Recognition of human FCGBP by a nanobody

Human IgGFc-binding protein (FCGBP) is a large secreted protein associated with mucus.

The target segment: AECQAWGDPHYVTLDGHRFNFQGTCEYLLSAPCHGPPLGAENFTVTVANEHRGSQAVSYTRSVTLQIYNHSLTLSARWPRKLQVDGVFVTLPFQLDSLLHAHLSGADVVVTTTSGLSLAFDGDSFVRLRVPAAYAGSLCGLCGNYNQDPADDLKAVGGKPAGWQVGGAQGCGECVSKPCPSPCT

The starting nanobody, of 118 residues: EVQLLESGGGEVQPGGSLRLSCAASGFRFDMWSILWYRQAPGKQREWVSTITSEGKTYYAESVKGRFTISRDNAKNTLYLQMSSLRAEDTAVYYCARDMREEYDTKYWGQGTLVTVKP

Folding the sequences together gives this model.
Amino acid sequence: AECQAWGDPHYVTLDGHRFNFQGTCEYLLSAPCHGPPLGAENFTVTVANEHRGSQAVSYTRSVTLQIYNHSLTLSARWPRKLQVDGVFVTLPFQLDSLLHAHLSGADVVVTTTSGLSLAFDGDSFVRLRVPAAYAGSLCGLCGNYNQDPADDLKAVGGKPAGWQVGGAQGCGECVSKPCPSPCT
Amino acid sequence: EVQLLESGGGEVQPGGSLRLSCAASGFRFDMWSILWYRQAPGKQREWVSTITSEGKTYYAESVKGRFTISRDNAKNTLYLQMSSLRAEDTAVYYCARDMREEYDTKYWGQGTLVTVKP
Repeated sequence: AECQAWGDPHYVTLDGHRFNFQGTCEYLLSAPCHGPPLGAENFTVTVANEHRGSQAVSYTRSVTLQIYNHSLTLSARWPRKLQVDGVFVTLPFQLDSLLHAHLSGADVVVTTTSGLSLAFDGDSFVRLRVPAAYAGSLCGLCGNYNQDPADDLKAVGGKPAGWQVGGAQGCGECVSKPCPSPCT
Repeated sequence: EVQLLESGGGEVQPGGSLRLSCAASGFRFDMWSILWYRQAPGKQREWVSTITSEGKTYYAESVKGRFTISRDNAKNTLYLQMSSLRAEDTAVYYCARDMREEYDTKYWGQGTLVTVKP
């Protein structure tokens, strides 16, 4: 299944639930919150969002995959590039037999031996594919992966901001309503 | 490459109306919020209005009730209907996808001048 964040931003969960969320902090997109299923690799995918001229909406600035004790970051601030553990690498990139990263059009695409696939277009469009082995074990903005879209935000009471994992105090204050003042 | 082209500015009497247009190309217009900003001579840029990709609208307090933002995604065009114009509305009006300056790309247009006569 595939989770998406696109535009300003629209989310589609692994279960097909659609919602909009305008937070500007760092959020958990997907992780196995109680540990991965037997034989599956642990991972964490987070997004950091930003305003881009209006305080009414946000956009995905960067996405980070933590897997295999490495951190891989894709960002709108340096499109078509990849950082691994804070250091830019040459694409295509191979980390042993564990993962591969390459360019596909505007996207940087990371695929792992564990079956994850993460793509970011260097602008605002994130796609995360997660293997069926993780079904029922996941949490975050991408939902719990149980084929029921209705319960994907239940763990945070229907509030996507409940998945905040980083950011300054007070960020996200405009997450569900327009900001009344000019944006810069 | 990204282009935003404003038009529709001109001179108007106080209380009058104008409709501004912004033709966009070079990006997925339907996926982005688009904004109007304005700048009067010697002043900082002032946000005016935003319309989201799903059509929600937001306005600065100074223009609320007088200006209406809209979009036509089929034509990649943004509009600003201005009514009850006042002298303080005199400015160059810009449409923008993104006002942050990252690297070499500008995500705003050249502007169109609106002059409200005293």

The site on the target combines strand residues, including Trp6, His10, Glu50 and Tyr59, with loops bearing Asp8, Arg52, Asp123 and Phe125. All structures and binding effects described here are computed, and none is measured. Numbering runs sequentially along each chain and follows no antibody scheme. Each mutant is made from the best nanobody so far, called the parent, and compared with it.

The first mutant combines Tyr58 to Ile in CDR2 with Met99 to Glu and Glu102 to Arg in CDR3. The starting nanobody cannot be placed reliably on the target, so the original residues have no assignable partners. With these mutations, the predicted association seems to deteriorate. The mutant also lacks a settled position, which leaves the loss unexplained, and it is set aside.

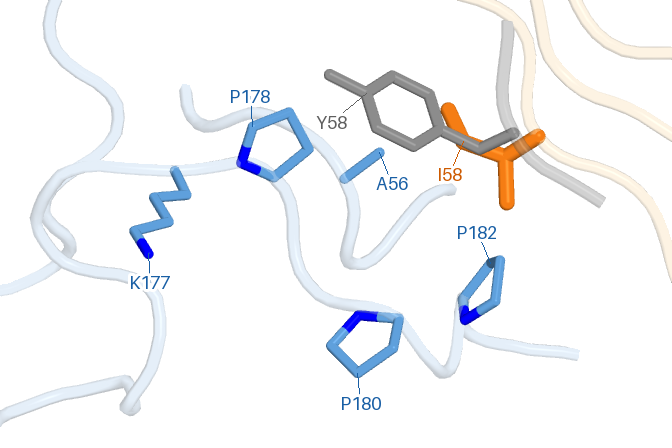
Tyr58 to Ile is shown with target Ala56, Pro178 and Pro182, the old side chain in gray, the new in orange and the target residues in blue. Each close-up shows one of several predicted models, with close polar atoms joined by dashes; the text counts only contacts that most of the models share.

From the same unplaced parent come Ser33 to Ala in CDR1, Met99 to Leu and Glu102 to Tyr. As long as these are included, the nanobody is predicted to outbind the parent, and this mutant takes its place. The Ala33 backbone hydrogen-bonds to target Asp8 and Tyr59, and the residue lies against Asp8 and Val57. Leu99 pairs its backbone with that of target Arg52 and rests on Gly53. Tyr102 hydrogen-bonds to target Glu50 and touches Ala76 and Arg77. A methyl group may suit Val57 better than a hydroxyl does, and removing an acid near Glu50 may relieve repulsion, but no single mutation can take the credit.

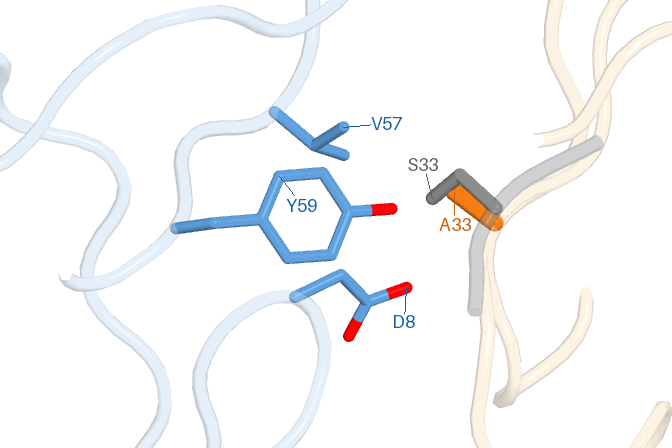
Ser33 to Ala is shown with target Asp8, Val57 and Tyr59.

Arg100 to Trp replaces a CDR3 residue that forms a salt bridge with target Asp123 and lies against Arg52, despite their like charges. Once it is in the sequence, predicted affinity is far lower. No dependable binding geometry remains, perhaps because the rigid, neutral indole both removes the charge and fits poorly where a flexible chain lay.

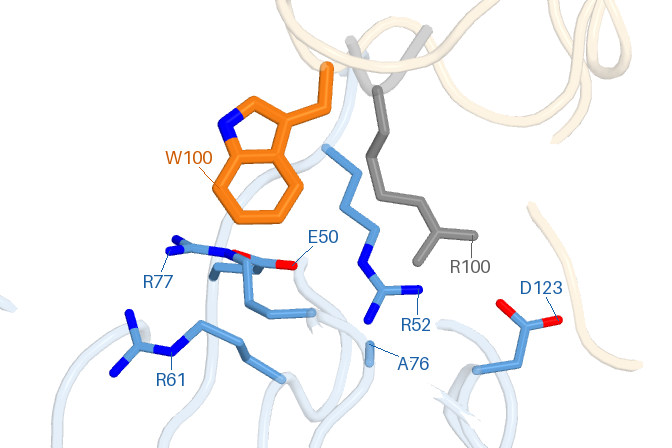
Arg100 to Trp is shown with target Glu50, Arg52, Arg77 and Asp123.

Another mutant joins Ala33 to Ser and Tyr102 to Glu with Arg97 to Asn in CDR3. In the parent, Ala33 meets target Asp8, Val57 and Tyr59, Tyr102 bonds to target Glu50, and Arg97 pairs with target Asp123. With these mutations, the nanobody is expected to bind much less tightly. Its placement becomes uncertain, and the cost of removing the salt bridge cannot be separated from that of the two reversions.

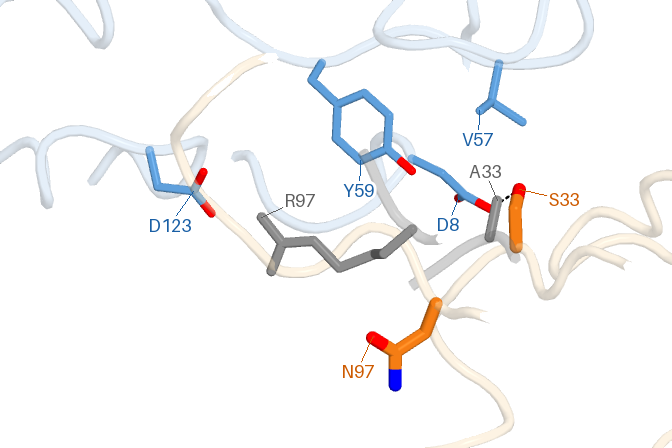
Ala33 to Ser and Arg97 to Asn are shown with target Asp8, Val57, Tyr59 and Asp123.

Ala33 to Ser and Tyr102 to Glu next accompany Lys56 to Leu, at a CDR2 position with no lasting target contact. The binding prediction for this set is a large loss, again without a well-defined complex. Since Lys56 has no evident partner to lose, suspicion falls on the reversions, although an effect of the leucine is not excluded.

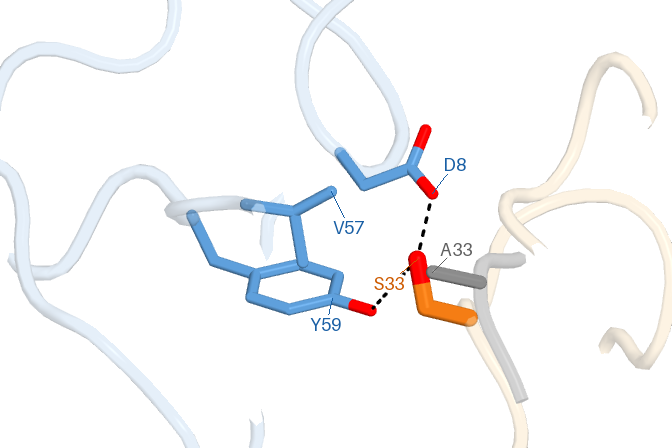
Ala33 to Ser is shown with target Asp8, Val57 and Tyr59.

Met31 to Tyr alters a CDR1 residue that rests on target Trp6. Predicted affinity stands about level with that of the parent, which is retained. Tyrosine rests on the same tryptophan and finds no further partner, so one nonpolar contact apparently substitutes for another.

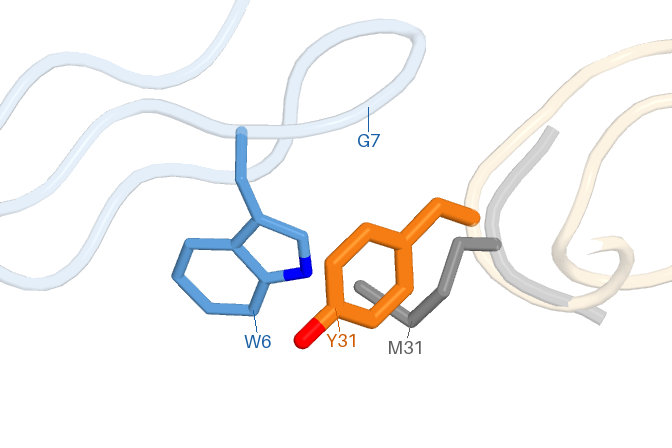
Met31 to Tyr is shown with target Trp6 and Gly7.

Ser53 to Gln in CDR2 is combined with Ala33 to Ser and Tyr102 to Glu. The parent's Ser53 hydrogen-bonds to target Asp8 and His10, with a backbone bond to Asp8 as well. With this set, the modelled association seems to deteriorate sharply, and no clear arrangement emerges. Glutamine may be too long for the serine's close-range bonds, but the reversions accompany a large loss in three different combinations and may be sufficient cause.

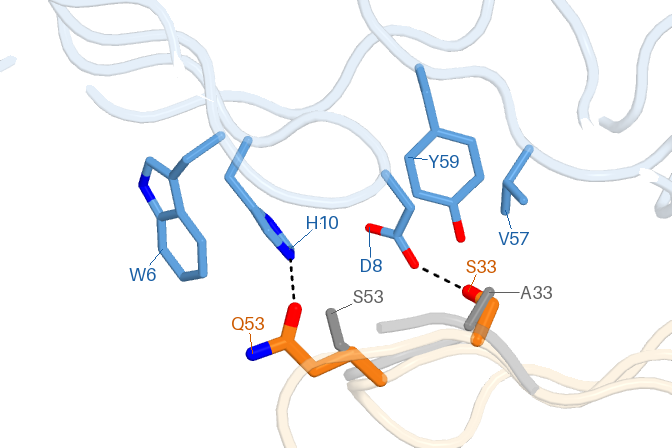
Ala33 to Ser and Ser53 to Gln are shown with target Asp8, His10, Val57 and Tyr59.

Met31 to Trp returns to the methionine lying on target Trp6. As long as this mutation is present, the nanobody is predicted to outbind the parent, and it is carried forward. Trp31 keeps the contact with target Trp6, reaches Phe125 and makes a main-chain hydrogen bond with the Asp8 backbone. The larger indole probably spans an aromatic patch that methionine and tyrosine cover only in part.

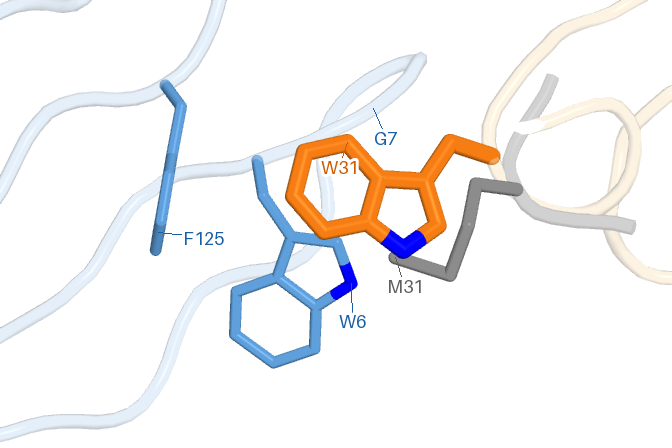
Met31 to Trp is shown with target Trp6, Gly7 and Phe125.

Trp32 to His changes the neighboring CDR1 residue, which lies against target Tyr59, Asp123 and Ser124. Once histidine is in place, computed affinity is essentially unchanged, and the parent stays. The smaller ring touches only Tyr59, and binder Asp98 no longer sits close to the like-charged target Asp123. Reduced repulsion may offset the lost packing, or that packing may be worth little.

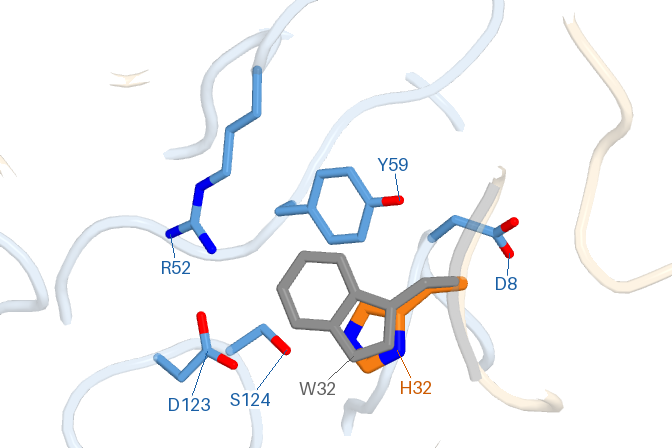
Trp32 to His is shown with target Tyr59, Asp123 and Ser124.

Asp98 to Gln neutralizes the CDR3 acid that lies against target Arg52 and near Asp123. With this mutation, the nanobody is expected to bind less tightly. Glutamine still touches Arg52, but the interface shifts. Binder Ala33 loses target Val57 and binder Thr50 loses target Ser54, while Trp31 gains target Gly7 and Arg100 bonds to the target His51 backbone, close to the like-charged Arg77. The rearrangement seems to cost more than relief of the acid repulsion repays.

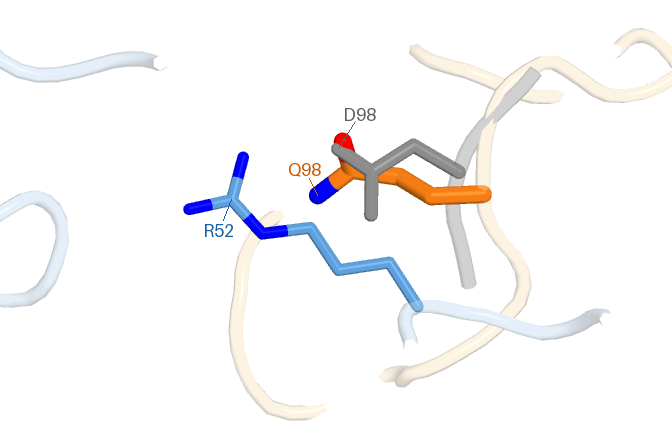
Asp98 to Gln is shown with target Arg52.

Tyr102 to Ile replaces a side chain that hydrogen-bonds to target Glu50 and lies against it and Arg77. The binding prediction is no appreciable change, and tyrosine is kept. Isoleucine touches target Pro79 instead. Binder Arg100 gives up its salt bridge to target Asp123, while binder Asp98 gains one to target Arg52. The tyrosine's hydrogen bond thus appears dispensable when other contacts compensate.

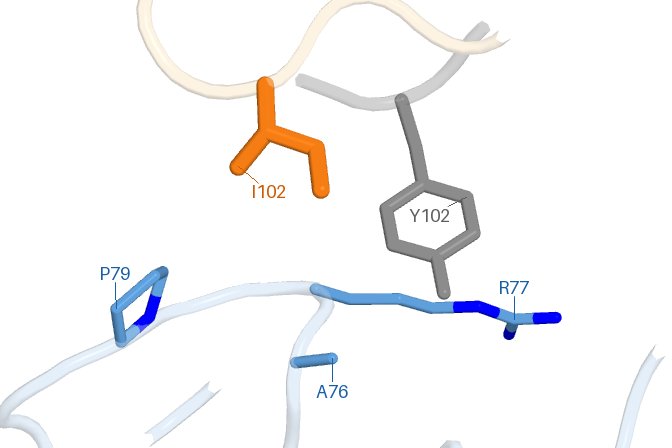
Tyr102 to Ile is shown with target Ala76, Arg77 and Pro79, the parent superimposed on the mutant's pose.

Trp32 to Tyr exchanges the indole lying on target Tyr59, Asp123 and Ser124 for a phenol. Predicted affinity stands above that of the parent, and this mutant succeeds it. Tyr32 fits against target Gly7, Tyr59 and Ser124 and hydrogen-bonds to Asp123 and Ser124. The likely advantage is a ring that preserves packing while presenting a hydroxyl to polar partners, making bonds seen with neither tryptophan nor histidine.

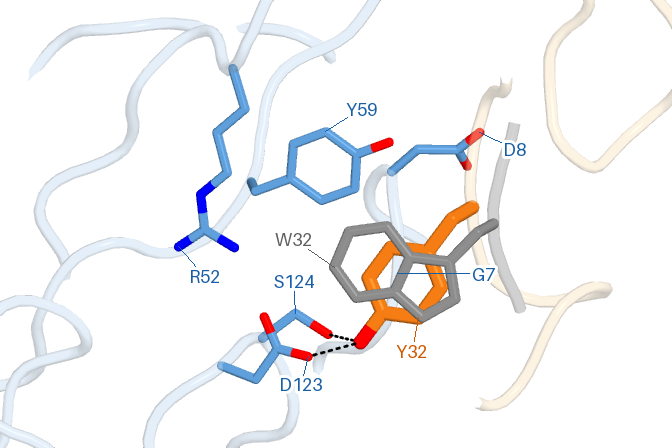
Trp32 to Tyr is shown with target Gly7, Tyr59, Asp123 and Ser124.

Thr50 to Asn alters a CDR2 residue that both hydrogen-bonds to target Ser54 and fits against it. With asparagine, the predicted association seems to weaken. The hydrogen bond survives but the packing does not, suggesting that threonine's branched shape matters. Distant changes may contribute: binder Glu54 switches its hydrogen bond from target Asn20 to His10, and binder Arg100 loses its salt bridge. New contacts with target Pro178 and Pro182 apparently do not compensate.

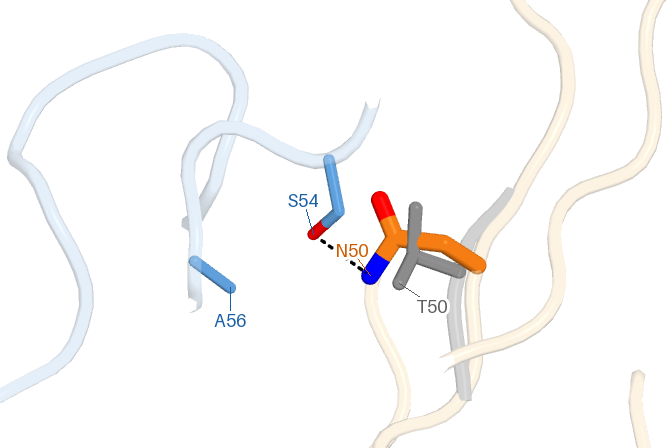
Thr50 to Asn is shown with target Ser54 and Ala56.

Arg100 to Asp reverses the charge of the residue that pairs with target Asp123 beside Arg52. As long as it is included, the nanobody is predicted to underperform the parent. Aspartate still touches target Arg52, but forfeits the salt bridge and lies near the acidic Glu50, while binder Leu35 parts from target Gly53 and Ser54. Despite its arginine, this part of the target seems to prefer a positive partner.

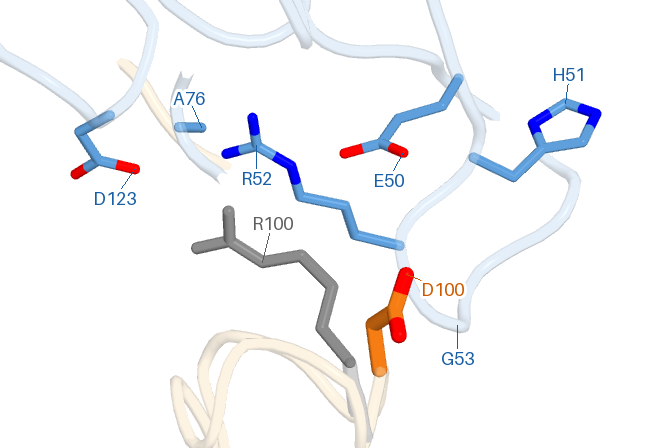
Arg100 to Asp is shown with target Glu50, Arg52 and Asp123.

The best design overall carries Met31 to Trp, Trp32 to Tyr, Ser33 to Ala, Met99 to Leu and Glu102 to Tyr. It is predicted to bind far better than the starting nanobody, through a well-defined interface.

Its sequence: EVQLLESGGGEVQPGGSLRLSCAASGFRFDWYAILWYRQAPGKQREWVSTITSEGKTYYAESVKGRFTISRDNAKNTLYLQMSSLRAEDTAVYYCARDLREYYDTKYWGQGTLVTVKP

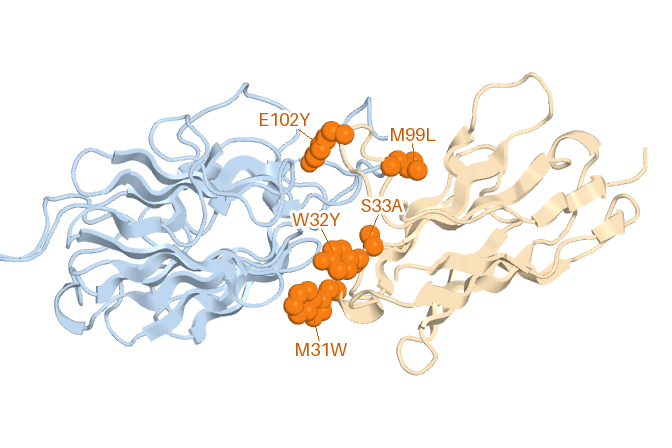
The whole complex is shown with the target in pale blue, the nanobody in pale orange and the side chains that differ from the start as orange spheres.

The predictions favor a binder whose CDR1 offers a broad aromatic at 31 to target Trp6 and Phe125, and a hydroxyl-bearing ring at 32 to target Tyr59, Asp123 and Ser124. Ala33, Leu99 and Tyr102 are favored as a group, with isoleucine tolerated at 102. CDR2 engages the target through short hydroxyl residues, Thr50 at target Ser54 and Ser53 at target Asp8 and His10. In CDR3, Arg97 and Arg100 pair with target Asp123, while Asp98 lies against target Arg52. The support for Ser53 and Arg97 comes only from their contacts and from combined mutations. The predictions disfavor tryptophan or aspartate at 100, amide replacements at 50 and 98, and serine at 33 together with glutamate at 102.